Researcher: The target is a nuclear transport factor 2 family protein from Sphingomonas.

Target sequence: MSQQNVQAIRRLYEAFAQGDMDAFERGCSRDILWNEAEGSLYAGGNPYRSFSAVLTGVFAPTLRDFEDFRCNVEKLIDAGDYVIGTGRYRGTHKTTGKSLSAQFCHVMHVDQQGKLESVQEYVDTLQEAEVSGRTERIAEELRIPQPAM

Starting antibody Fv: VH: DVQLQESGPSLVKPSQTLSLTCSVTGDFDDDDDWSWIRKFPGNRLEYMGYVNYDGDTSYNPSLKSRISITRDTSKNQYYLDLNSVTTEDTATYYCANDDLKYWGQGTLVTVSA VL: DIVLTQSPATLSVTPGNSVSLSCRASQSVDNNLHWYQQKSHESPRLLIKYIVIRASGIPSRFRGRGRGTRFRLSINSVETEDFGMYFCQQSETENLTFGGGTKLEIK

Modeller: All structures and binding effects here are computed, and however plausible they seem, none is a measurement.

Researcher: With each chain numbered sequentially, what does light-chain Y50R in CDR-L2 do?

Modeller: Y50 has no dependable contacts, since the starting design has no settled position on the target. The variant ranks worse. Its placement is also uncertain, so contacts cannot explain the difference. The starting design remains the template, the best design so far.

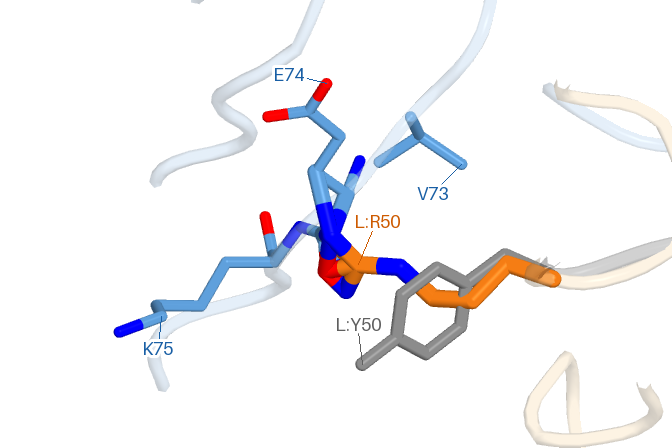
Light-chain Y50R near target V73, E74 and K75, with the old binder laid onto the new pose, the old side chain gray, the new one orange and target residues blue. Each close-up shows one of several predicted models, with close polar atoms joined by dashes; the text counts only contacts that most of the models share.

Researcher: And light-chain Y50A, replacing the same tyrosine?

Modeller: The modelled interface improves greatly, and this becomes the template. The antibody now has a defined position, with A50 just brushing target T56 and A60. Alanine contributes little contact itself, so the gain may come from removing a tyrosine that fits poorly there.

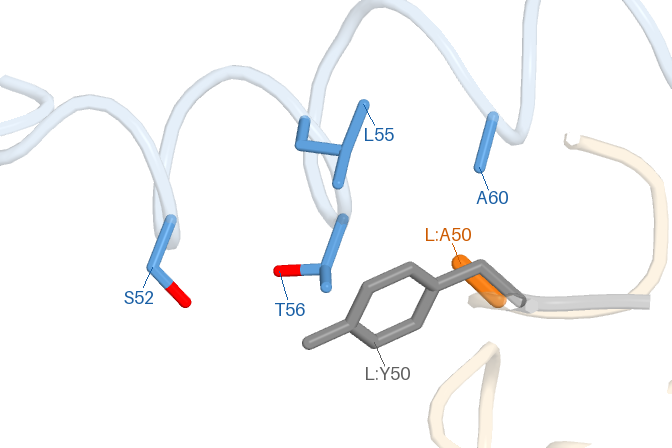
Light-chain Y50A with target S52, L55, T56 and A60.

Researcher: Heavy-chain K101, in CDR-H3, forms a salt bridge with target D22. What about K101H?

Modeller: Predicted affinity falls, so K101 stays. Histidine only grazes D22. It is shorter than lysine and mostly uncharged at neutral pH, which probably costs the salt bridge.

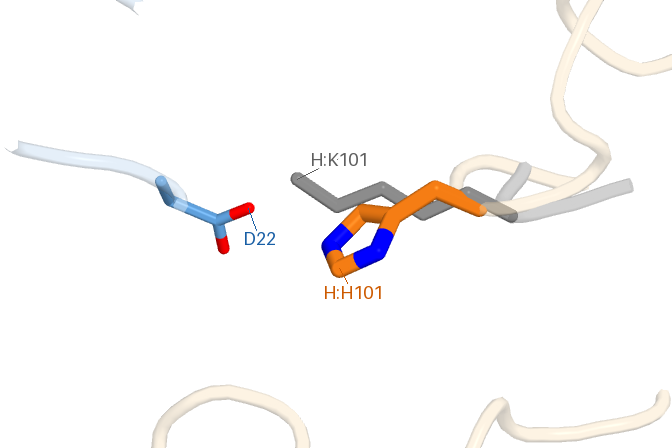
Heavy-chain K101H with target D22.

Researcher: In CDR-L1, light-chain N31 hydrogen-bonds to target R64 and the backbone of T56. How does N31K fare?

Modeller: It is far less likely to bind, by the model, and is dropped. No reliable placement remains. Lysine may fail to reproduce those hydrogen bonds while bringing a positive charge close to R64.

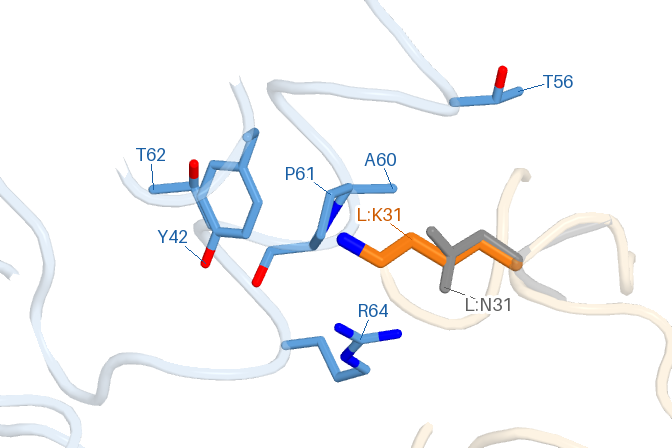
Light-chain N31K laid onto the earlier design's pose, with target residues including T56, A60, P61 and R64.

Researcher: Heavy-chain D31, in CDR-H1, lies against target R30 and forms a salt bridge with it. What happens with D31E?

Modeller: The swap is predicted to be tolerated, with no clear gain, so the template keeps D31. Glutamate preserves both the contact and the salt bridge, presumably because the flexible arginine can accommodate a slightly longer acid.

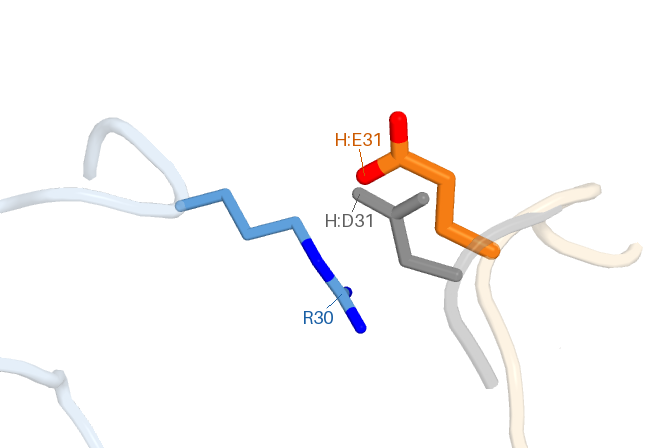
Heavy-chain D31E with target R30.

Researcher: Take light-chain N31 again, with its hydrogen bonds to T56 and R64. What does N31I do?

Modeller: Predicted affinity rises sharply, and I31 joins A50 in the template. Isoleucine nestles against target T56, A60, P61 and R64, and light-chain I51 gains a contact with R64 too. Alanine, proline, threonine's methyl group and arginine's carbon stem all offer nonpolar surface. Covering it seems to be worth more than the hydrogen bonds given up.

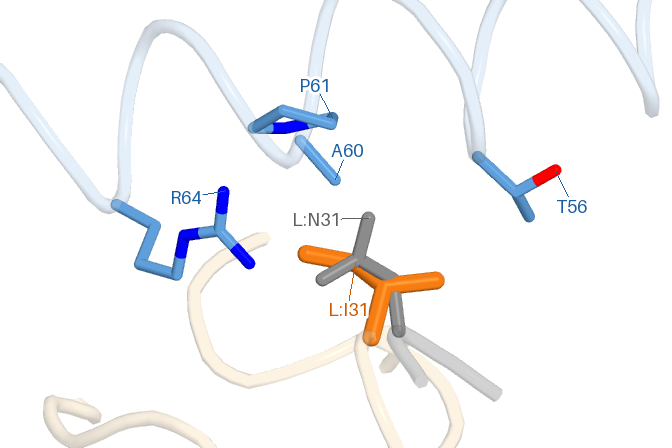
Light-chain N31I with target T56, A60, P61 and R64.

Researcher: In this template, heavy-chain D31 still has its salt bridge with target R30. How does D31E behave here?

Modeller: It ranks about the same and is not adopted. This time glutamate makes no consistent contact with the target. Losing the salt bridge at no evident cost suggests that it contributes little.

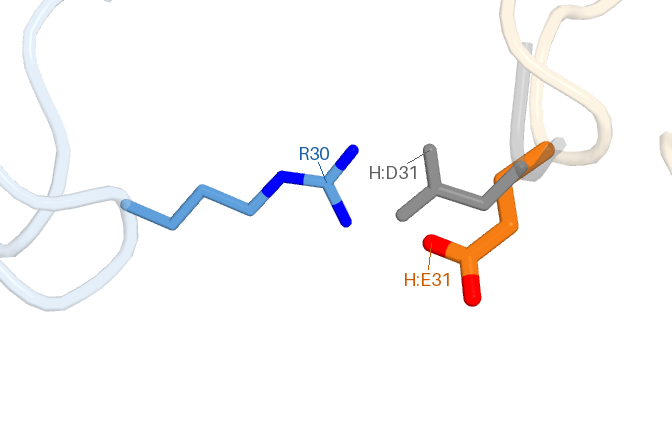
Heavy-chain D31E in the I31 template, with target R30.

Researcher: Light-chain I31 rests on target T56, A60, P61 and R64. What about I31D?

Modeller: The modelled interface deteriorates badly, so I31 stays. The antibody loses its well-defined position. Aspartate could in principle pair with R64, but stripping water from a charge beside A60 and P61 probably costs more than that pairing returns.

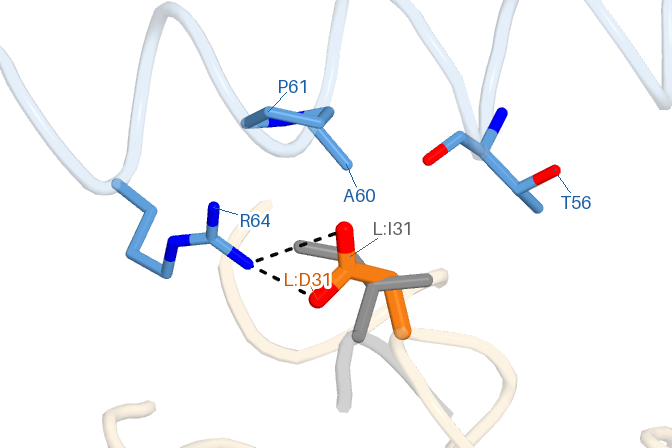
Light-chain I31D with target T56, A60, P61 and R64.

Researcher: Light-chain V52, in CDR-L2, contacts target A60, L63 and R64. What is the effect of V52N?

Modeller: That variant ranks far worse and is set aside. Its placement is unreliable, leaving no new contacts to interpret. Asparagine is close to valine in size, so the likely problem is a polar amide facing nonpolar surface.

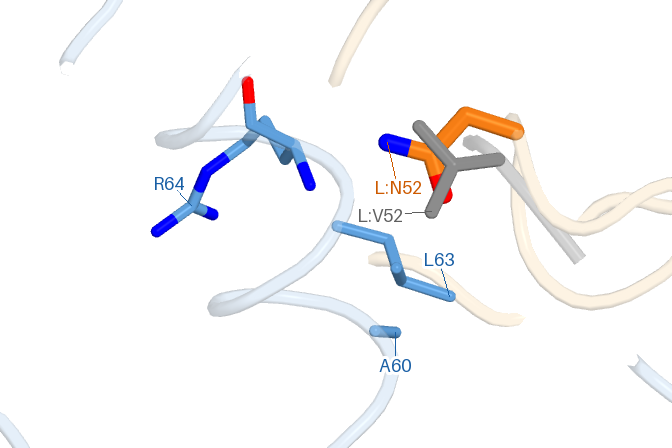
Light-chain V52N with target A60, L63 and R64.

Researcher: Its neighbour, light-chain I53, sits against target M21, L55 and A60. How does I53E turn out?

Modeller: It is predicted to be severely damaging, and the template keeps I53. The model finds no convincing arrangement for the complex. All of those target side chains are hydrophobic, so a carboxylate among them would presumably have nothing to offset its charge.

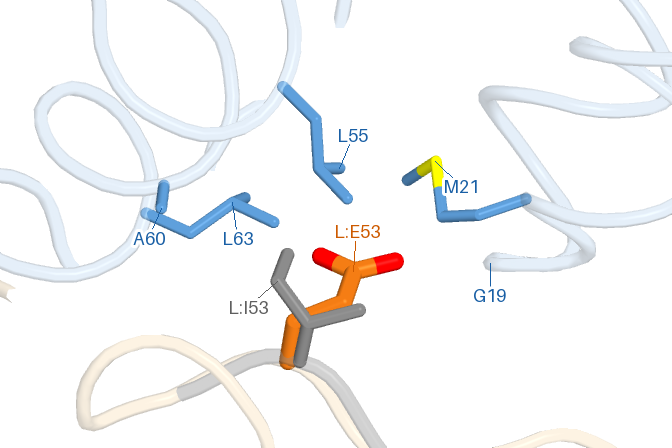
Light-chain I53E laid onto the earlier design's pose, with target G19, M21, L55, A60 and L63.

Researcher: What about light-chain V52D, at the valine touching A60, L63 and R64?

Modeller: Predicted affinity falls steeply, again without a settled position, and V52 is retained. The nearby positive charge of R64 does not rescue aspartate. Together with the asparagine result, this suggests that position 52 needs nonpolar contact.

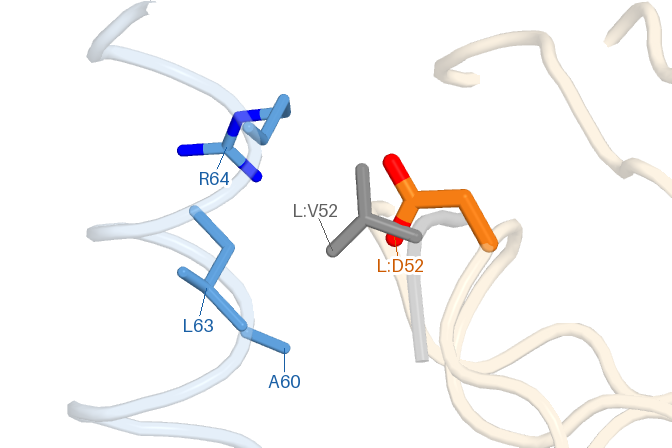
Light-chain V52D with target A60, L63 and R64.

Researcher: Light-chain A50 now makes only a faint contact with target A60. What does A50W do?

Modeller: The ranking is essentially unchanged, so A50 stays. Tryptophan lies against target L55 and T56, and its added contact may be offset by the difficulty of fitting a rigid ring. There is evidently room for a large residue in this template, so size alone may not explain the original tyrosine's poor showing.

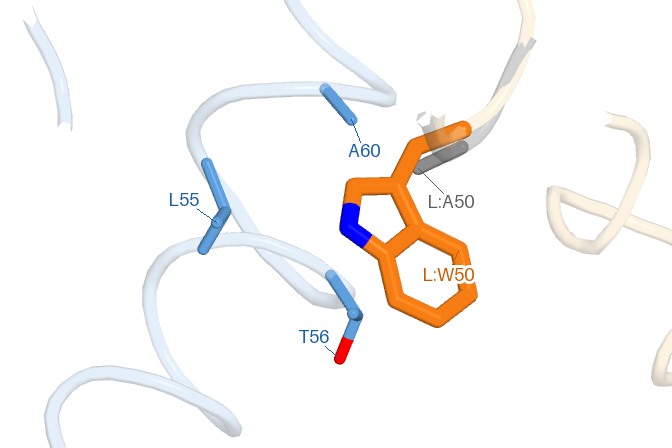
Light-chain A50W with target L55, T56 and A60.

Researcher: Light-chain I51, also in CDR-L2, leans on target R64. And with I51Q?

Modeller: The variant is much less likely to bind, by the model, and is discarded. It cannot be placed with any certainty. Isoleucine may be shielding the arginine's carbon stem or supporting the loop's shape, and a flexible, polar glutamine could do either less well.

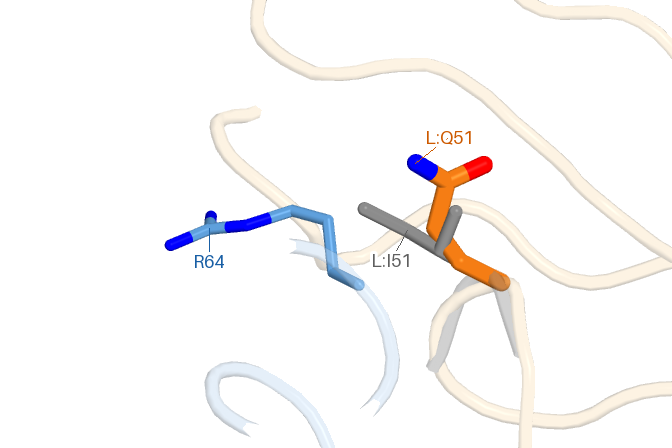
Light-chain I51Q laid onto the earlier design's pose, with target R64.

Researcher: How does light-chain I31R compare with the isoleucine against T56, A60, P61 and R64?

Modeller: It ranks far worse, leaving the template as it is. No dependable placement survives. Repulsion from R64 may contribute, but lysine, aspartate and arginine all fare badly here while neutral asparagine holds a position. The broader inference is that this site dislikes charge of either sign.

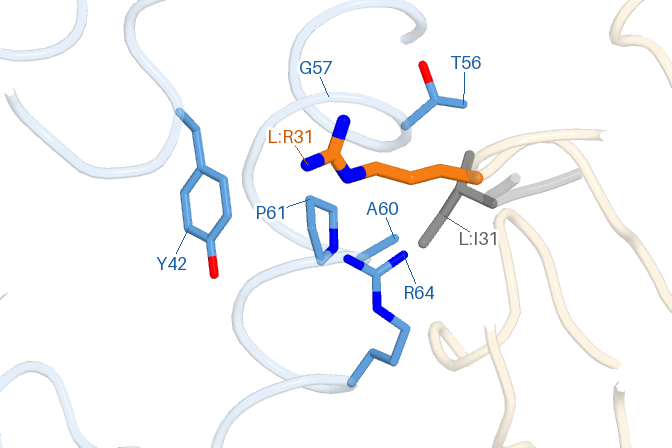
Light-chain I31R with target residues including T56, A60, P61 and R64.

Researcher: What about light-chain A50L, at the alanine that just reaches target A60?

Modeller: The swap is predicted to be advantageous and enters the template. Leucine fits against target L55, T56 and A60. It probably fills space that alanine leaves empty, without the rigid bulk of tryptophan or the polar ends of tyrosine and arginine.

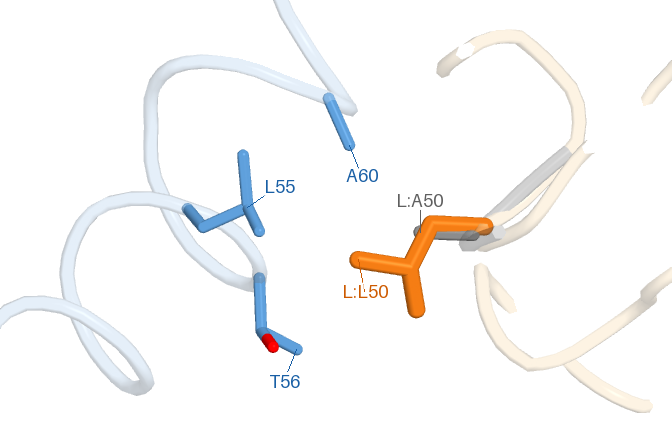
Light-chain A50L with target L55, T56 and A60.

Researcher: Which design comes out best overall?

Modeller: That one, which is light-chain N31I/Y50L relative to the start, with the heavy chain unchanged. It ranks far better than the starting design, and its predicted interface is well defined.

Final sequences: VH: DVQLQESGPSLVKPSQTLSLTCSVTGDFDDDDDWSWIRKFPGNRLEYMGYVNYDGDTSYNPSLKSRISITRDTSKNQYYLDLNSVTTEDTATYYCANDDLKYWGQGTLVTVSA VL: DIVLTQSPATLSVTPGNSVSLSCRASQSVDINLHWYQQKSHESPRLLIKLIVIRASGIPSRFRGRGRGTRFRLSINSVETEDFGMYFCQQSETENLTFGGGTKLEIK

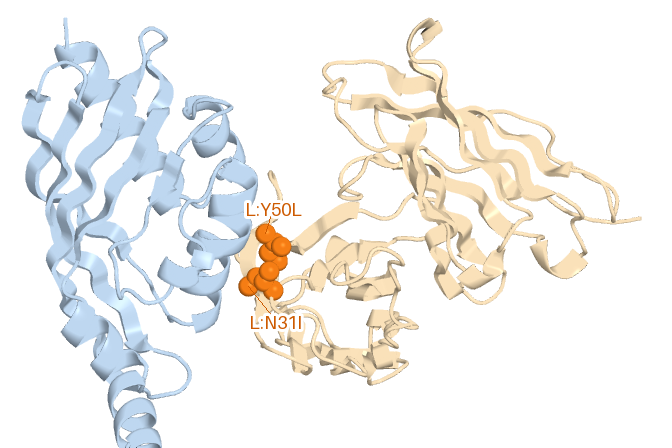
The whole final complex, with the target pale blue, the binder pale orange and the side chains that differ from the start as orange spheres.

Researcher: So what does this target want from a binder?

Modeller: The predictions favor hydrophobic coverage of a helical patch formed by target M21, L55, T56, A60, P61, L63 and the stem of R64. The light chain supplies it. I31 covers A60, P61 and R64, while L50 covers L55, T56 and A60. I51 leans on R64, V52 meets A60, L63 and R64, and I53 reaches M21, L55 and A60. Medium-sized aliphatic side chains do best among those tried at these positions, with alanine and tryptophan workable at 50.

Charge is favored around that patch. Heavy-chain K101 pairs with target D22 and does better than histidine, whereas the pairing of heavy-chain D31 with target R30 looks dispensable. Light-chain D30 forms a salt bridge with target R64. Light-chain framework R67 forms one with target D65, though it also lies against the like-charged R64. Neither light-chain residue is varied, so their importance is uncertain.

The predictions argue against charge at light-chain 31, tyrosine or arginine at 50, and polar or acidic replacements at 51 to 53, even where R64 seems to offer a partner.